Fitting an antibody to a strand-and-loop surface of a ThiS family protein

The target, a ThiS family protein from Clostridia, poses a problem of mixed chemistry. Leucines on its strands lie beside a loop containing glycines and charged residues. A binder has to cover the greasy side chains while leaving buried polar groups with partners to replace the water they lose. The binder here is an antibody Fv, numbered sequentially along each chain rather than by an antibody convention. Every structure and binding verdict below comes from computation, not experiment.

Target sequence: MRVTVTFLGPAASFAGRTAAVLEVAAPATVKEILEVAANECGFRVDPAAWAVLLDGRGVPPEDWDACTVDQDCQLTVLPMLAGG

Starting design: VH: QVQLVQSGAEVKKPGSSVKVSCKASGGTISKYVISWVRQAPGQGLEWMGWIFLLYGLPNYAQKFQGRVIITADESSNTAYMELNSLKSEDTAVYYCAKHQQEADRRFPFSVGGGLDIWGQGTMVTVSS VL: DIVLTQTPLSLPVSLGDQASISCRSSQSLVNSDGTNALHWYLQKPGQSPKLLIYKASNRASGVPDRFSGSGSGTDFTLKISRVEAEDLGVYFCSQNFKSRPVTFGAGTKLELK

Co-folded model of the target and the binder:
């Protein structure tokens, strides 16, 4: 499946780009998709650092392992609001 | 009650810029996603972009990329839309509108829902 | 961009009539979570648009139950079971499929015969 990832703000700086198009084997969890993105880009999968939207819907970090995608989708990655 | 209040009408010359404000009040406003939508007289609706108010992170429609700047001032709960290099075709009412929030309180951000609260609109007239 | 085609563009009615407005998308609007990224708005003269129906079939807060939305994929319908004077205006469908650029239908004007 084709996954388009958009990186906003500091996420773009860490990824070294504003967008990536990934080919990911379906089905995959949001966490597995983020791991593919991390392998192709300069950021690290870190539930304390990043917030994720799947097709415009927020996916809490505790759901990344359970939220499964089996068709082409859009991820948006942006900084999580946390101290430090 | 959540409200979006916009700045007043403006008359501009071709080649100039306009900056429209949209102040959010009520509720947990720092979690809003705000879209800007315009409507030329007698015409339909055209989406320009959105911004996460808390993060100040915009995303633009390709048609407006390079001409529009969407910003936010977190401290005043105000979003702004600036449109540069104005042409007569930019004469329109400009709306800000809030996206619906997700029911999951752990992560209420969404750009996938409908626009549930709209500002009153700001008429921008571009004439020579 | 995803094109939304509304029919009819003008819908003359009498008060108390049932009204039906169609919105057809150039491609499927089913997101990865199974929801349809299609929304309906009413704009009365001189007013801002108001959300009526979100995600194809869910009524927004405060919207009377005479309004209903249906459809999935590419074909969507808004129905009004009994038209009241306050329902007159222009109805727009809108999509935000997979966070792509938002687009709107051209509108359907609901007006008295």
């Amino acid at each position: 499946m084709r996954v388009t990832v958009t990186f906003l703000g500091p996420a773009a700086s860490f990824a070294g780009r504003t967008a990536a198009v990934l080919e990911v084997a379906a089905p995959a969890t949001v966490k597995e998709i983020l791991e593919v993105a991390a392998n192709e880009c300069g950021f690290r999968v870190d539930p304390a650092a990043w917030a994720v939207l799947l097709d415009g819907r927020g996916v809490p970090p505790e759901d990344w392992d359970a939220c499964t995608v089996d068709q082409d989708c859009q991820l948006t990655v942006l900084p999580m609001l946390a101290g430090g | 009650q959540v409200q979006l209040v916009q700045s007043g009408a403006e008359v501009k010359k071709p080649g100039s810029s306009v900056k429209v404000s949209c102040k959010a009040s009520g509720g947990t406003i720092s979690k809003y996603v705000i879209s800007w939508v315009r409507q030329a007289p007698g015409q339909g609706l055209e989406w320009m972009g959105w911004i996460f108010l808390l993060y100040g992170l915009p995303n633009y429609a390709q048609k407006f990329q390079g001409r529009v700047i969407i910003t936010a001032d977190e401290s005043s709960n105000t979003a702004y839309m600036e449109l540069n290099s104005l042409k007569s075709e930019d004469t329109a009412v400009y709306y800000c509108a809030k996206h619906q929030q997700e029911a999951d309180r752990r992560f209420p951000f969404s750009v996938g829902g409908g626009l549930d609260i709209w500002g009153q609109g700001t008429m921008v007239t571009v004439s020579s | 961009d995803i094109v939304l085609t509304q029919t009819p563009l003008s819908l003359p009615v009498s008060l108390g009539d049932q009204a039906s407005i169609s919105c057809r998308s150039s491609q499927s609007l089913v997101n990865s979570d199974g929801t349809n990224a299609l929304h309906w708005y009413l704009q009365k003269p001189g007013q801002s648009p108001k959300l009526l129906i979100y995600k194809a079939s869910n009524r927004a807060s405060g919207v009377p139950d005479r309004f209903s939305g249906s459809g999935s994929g590419t074909d969507f319908t808004l129905k009004i079971s009994r038209v009241e004077a306050e329902d007159l205006g222009v109805y727009f469908c809108s999509q935000n499929f997979k966070s792509r650029p938002v687009t709107f239908g051209a509108g359907t004007k609901l007006e008295l015969k």

The starting design is the current lead until a variant displaces it.

Introduced into the current lead, heavy-chain P108L produces a predicted gain in binding and is kept. The proline in CDR-H3 makes no steady contact, whereas leucine rests against target P60 and forms a backbone-to-backbone hydrogen bond with target G58. Leucine has the backbone NH that proline lacks, which plausibly helps the loops pair. The pose also shifts: heavy-chain F107 gains target L54 and R57, heavy-chain F52 and L54 lose hydrophobic contacts, and heavy-chain R106 approaches the like-charged target R57.

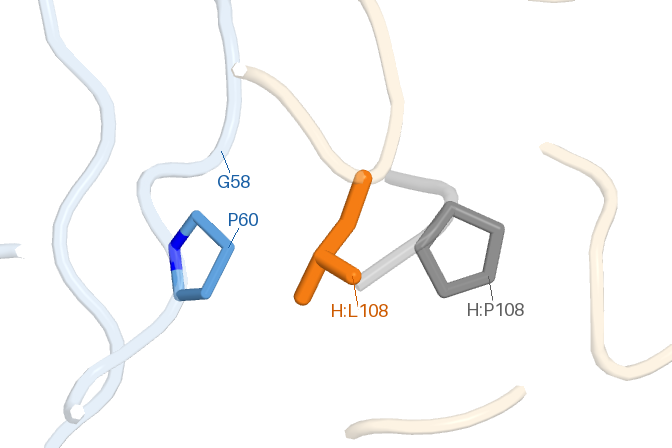
Heavy-chain P108L near target G58 and P60, with the old side chain gray, the new one orange and target residues blue. Dashes in these pictures mark polar contacts in a single prediction; a bond that most other predictions lack is treated as absent in the text.

Heavy-chain Y55F with light-chain S99F is set against the current lead, and its predicted binding is far inferior. Y55 lies against target M80, while S99 touches and hydrogen-bonds to target T76. Both positions lose a hydroxyl, and 99 gains a bulky ring. No reliable complex emerges, so the damage cannot be assigned to either.

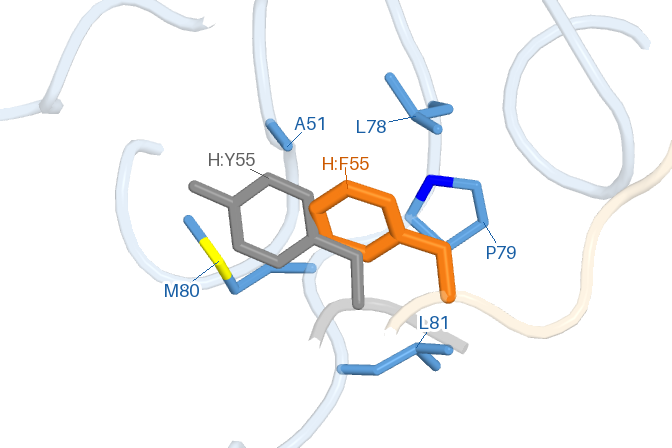
Heavy-chain Y55F with target L78, P79, M80 and L81.

For heavy-chain L53F/G56V, predicted binding goes down sharply. In CDR-H2, L53 has no steady target contact and G56 only grazes target L81. The variant cannot be placed with confidence, and those sparse contacts do not explain why.

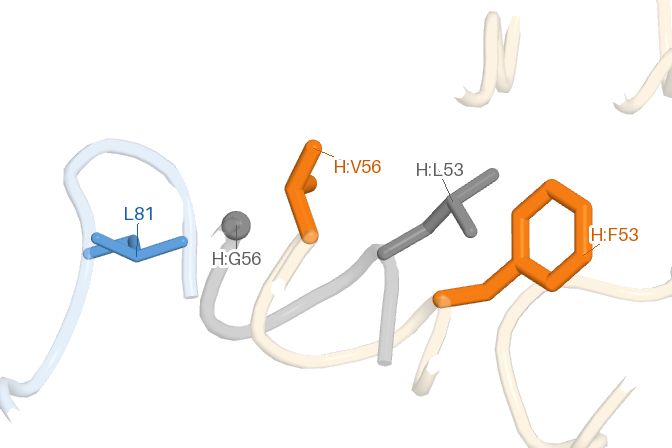
Heavy-chain L53F/G56V near target L81.

Computationally, the binder carrying heavy-chain S110I compares very unfavorably with the current lead. Serine only brushes target G56 and R57, yet isolated replacement with isoleucine leaves no dependable binding arrangement. A branched hydrophobic group may crowd this close approach or distort CDR-H3. Light contact does not necessarily mean spare room.

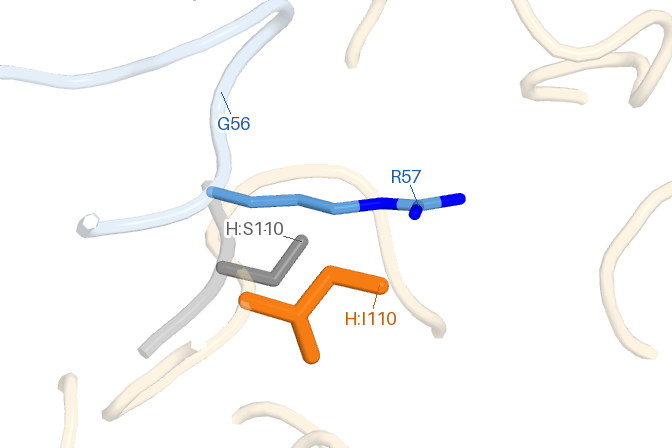
Heavy-chain S110I beside target G56 and R57.

With the current lead as the baseline, heavy-chain L53F/L108V/S110L greatly lowers predicted affinity. The variant has no well-defined pose. It alters the leucine that engages target G58 and P60, changes the noncontacting residue 53 and again enlarges residue 110. Bulk at 110 is a reasonable suspect given S110I, but the effects are not separated.

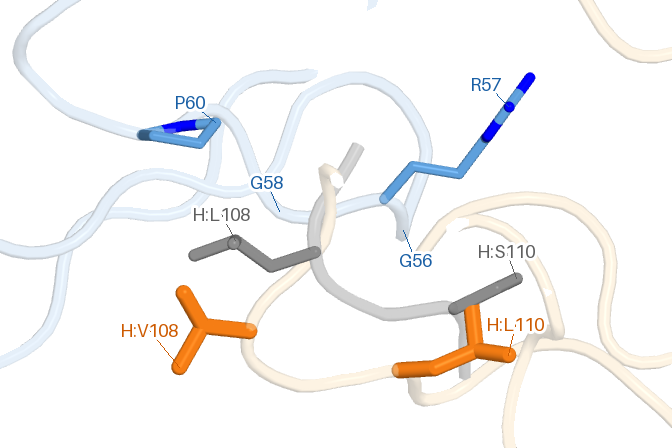
Heavy-chain L108V/S110L with target G56, R57, G58 and P60.

Introduced together, heavy-chain E102P and light-chain S99Y produce a large predicted loss in binding. E102 skims target R57, and S99 hydrogen-bonds to target T76, but their replacements yield no credible complex. Proline removes a negative charge and constrains CDR-H3, while tyrosine may be too large for the serine's place. Either could be responsible.

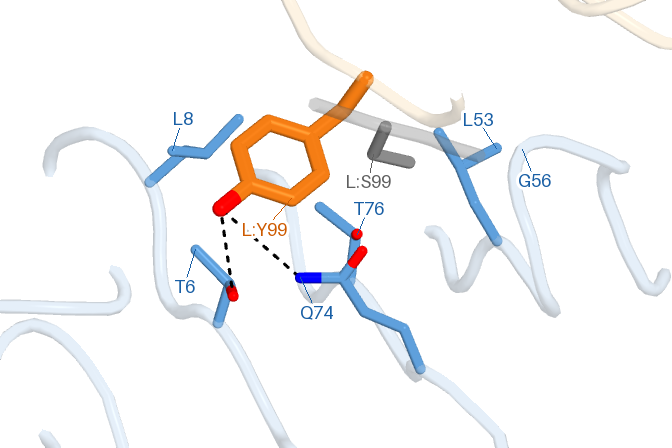
Light-chain S99Y among target L53, G56, Q74 and T76.

The variant combining heavy-chain F107D/F109H and light-chain K98F is set against the current lead and is predicted to be far inferior. In the lead, F107 lies along target L54, R57, G58 and V59. F109 covers target L53 and G58 and pairs with the G58 backbone, and K98 makes a salt bridge with target D55. The variant finds no convincing placement, probably because it makes the aromatic pair polar and removes a complementary charge all at once.

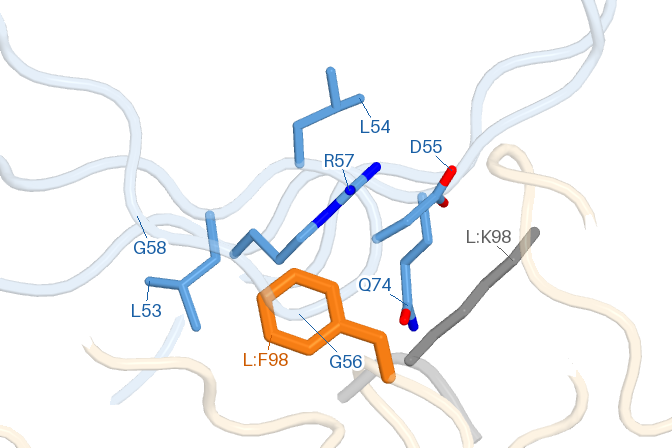
Light-chain K98F, laid onto the earlier design's pose, near target L54, D55 and G56.

For heavy-chain G56R/G112N with light-chain N31F, predicted binding goes up, and all three are carried forward. G112 only grazes target G56, whereas asparagine hydrogen-bonds to the backbone of target D55. Light-chain 31 goes from no steady contact to resting against that same aspartate. Heavy-chain R56 remains marginal, brushing target L81 and now A82, and heavy-chain S110 settles against target R57. Better engagement of target D55 is a plausible explanation, although no substitution is tested alone.

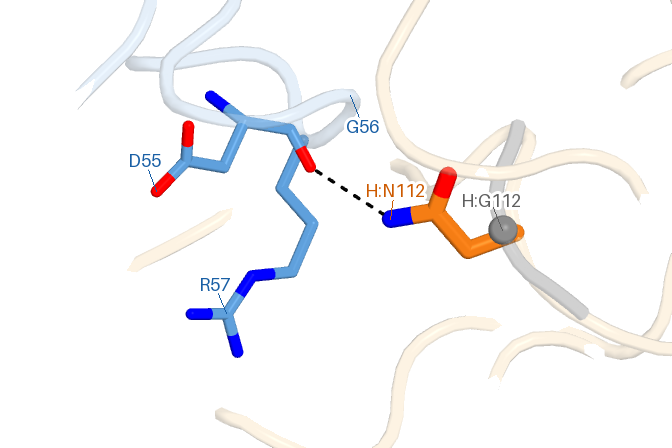
Heavy-chain G112N beside target D55, G56 and R57.

Computationally, heavy-chain L108P/N112S binds much less favorably than the current lead. L108 bonds to the target G58 backbone and N112 to that of target D55. Proline has no NH to donate, and serine has a shorter reach than asparagine. Weakening both attachments could explain why no trustworthy pose is found.

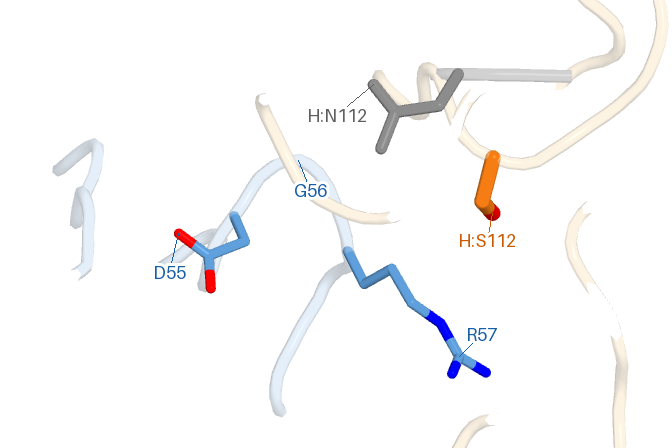
Heavy-chain N112S near target D55, G56 and R57.

With the current lead as the baseline, heavy-chain P58I plus light-chain R100S raises predicted affinity, making this the new lead. Isoleucine contacts target L81 as proline does, and light-chain 100 has no steady contact before or after. The gains lie nearby: heavy-chain W50 meets target L78, heavy-chain L57 meets target M80, and heavy-chain R56 forms a backbone hydrogen bond with target L81. Heavy-chain S110 eases off target R57. Removing proline may let CDR-H2 settle against the target's tail, though R100S could contribute too.

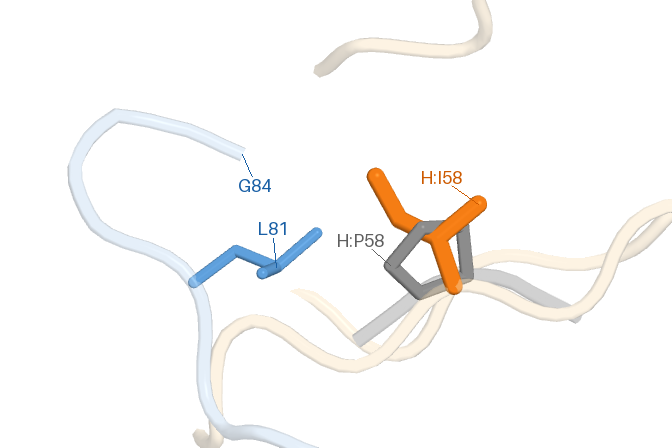
Heavy-chain P58I with target L81 and G84.

Introduced alone into the current lead, heavy-chain L108P produces a predicted loss in binding. Proline still touches target P60, but the backbone bond to target G58 disappears, as does heavy-chain F107's contact with that glycine. This supports a role for backbone pairing at 108. The loss is milder than with L108P/N112S, hinting that N112 matters too, although the leads differ.

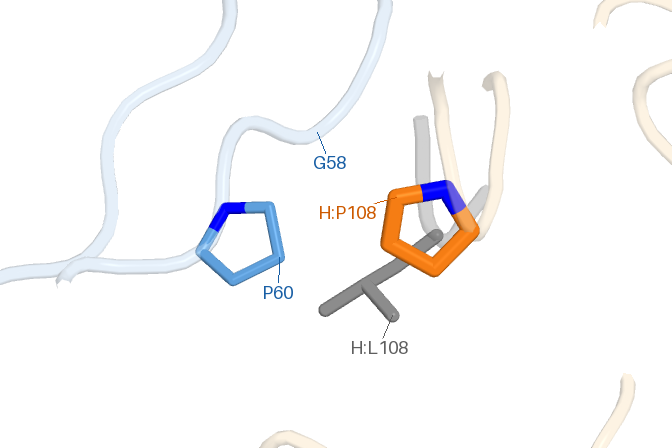
Heavy-chain L108P beside target G58 and P60.

Heavy-chain S110I with light-chain F31L/D33Q is set against the current lead, and its computed binding is far inferior. Besides enlarging the serine near target G56 and R57, it removes the ring resting on target D55 and the charge behind D33's salt bridge with target R57. No reliable complex results. Since S110I alone has that effect in an earlier lead, this says little about the light-chain substitutions.

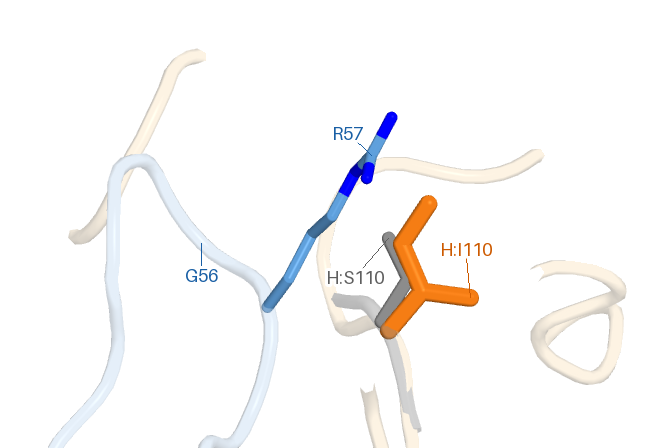
Heavy-chain S110I near target G56 and R57.

For heavy-chain F52V/N59S, predicted binding goes up, and both are retained. Both side chains shrink, but residue 52 still has no steady contact and residue 59 still only skims target L8. Heavy-chain L108 adds contact with target G58. The benefit may be an indirect adjustment of fit, which the local contacts do not explain.

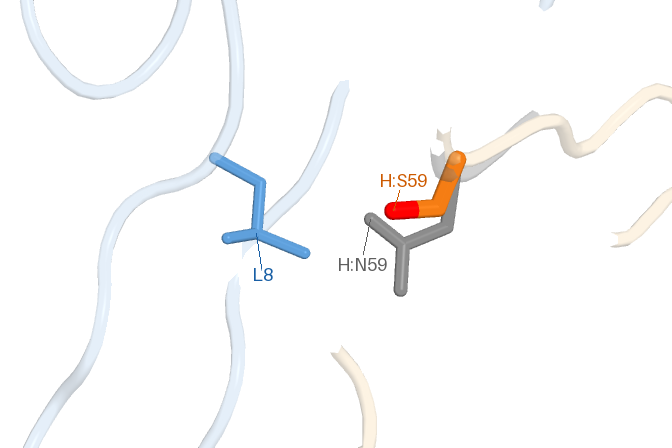
Heavy-chain N59S near target L8.

Computationally, heavy-chain L108F with light-chain S99L compares very unfavorably with the current lead. F108 keeps the backbone bond to target G58 and the contact with target P60, but no longer nestles against G58. S99 by now only brushes target L53, G56 and T76, whereas leucine presses against L53 and T76. Elsewhere, heavy-chain E102 gains a salt bridge to target R57 and heavy-chain V111 meets target L53, but light-chain K55 nears the like-charged R57 and light-chain F97 loses target Q74. The larger side chains may upset the fit, outweighing the added contacts.

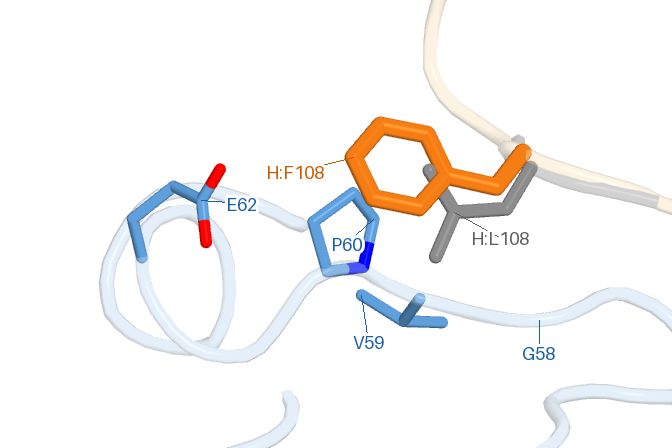
Heavy-chain L108F with target G58, V59, P60 and E62.

With the current lead as the baseline, heavy-chain L53P plus light-chain S99A raises predicted affinity, and both are kept. Heavy-chain 53 has no steady contact as either residue. Alanine lightly touches target L53 and T76, dropping serine's faint contact with target G56. The contacts do not explain the gain, but they suggest that small size matters more than a hydroxyl at light-chain 99.

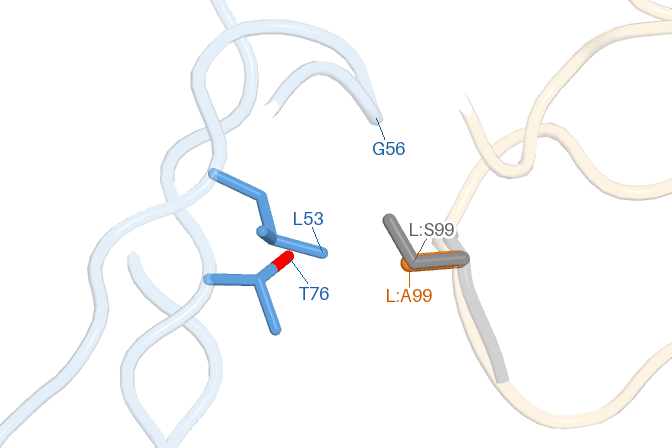
Light-chain S99A among target L53, G56 and T76.

That variant is the best overall, with a confidently modelled interface and far better predicted binding than the start. It carries heavy-chain F52V/L53P/G56R/P58I/N59S/P108L/G112N and light-chain N31F/S99A/R100S.

Final design: VH: QVQLVQSGAEVKKPGSSVKVSCKASGGTISKYVISWVRQAPGQGLEWMGWIVPLYRLISYAQKFQGRVIITADESSNTAYMELNSLKSEDTAVYYCAKHQQEADRRFLFSVNGGLDIWGQGTMVTVSS VL: DIVLTQTPLSLPVSLGDQASISCRSSQSLVFSDGTNALHWYLQKPGQSPKLLIYKASNRASGVPDRFSGSGSGTDFTLKISRVEAEDLGVYFCSQNFKASPVTFGAGTKLELK

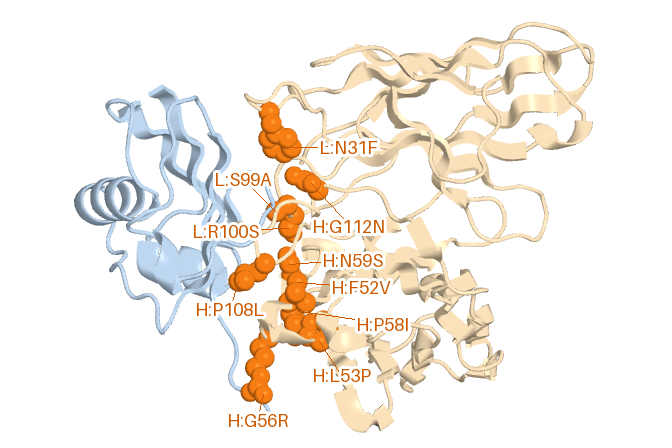
The whole final complex, with the target pale blue, the binder pale orange and side chains that differ from the start as orange spheres.

The predictions favor a binder that pairs with the backbone of the target's D55 to G58 loop. Heavy-chain L108 and F109 bond to target G58, heavy-chain V111 to target G56, and heavy-chain N112 to target D55. Leucine fares best among the residues tried at 108, while heavy-chain F107 and F109 supply aromatic cover over the loop and target L53.

Around that core, the modelled interface favors hydrophobic heavy-chain W50, L57 and I58 against target L78, M80 and L81, with heavy-chain R56 bonding to the L81 backbone. Light-chain F31 and F97 lay rings against target D55 and Q74, and light-chain S32 bonds to the target D72 backbone.

The predictions favor small side chains at heavy-chain 110 and light-chain 99. The clearest things to avoid are isoleucine at heavy-chain 110 and proline at heavy-chain 108, each tested alone. Bulk at light-chain 99 and polar replacements for heavy-chain F107 and F109 also look unfavorable, though that evidence comes only from combined substitutions.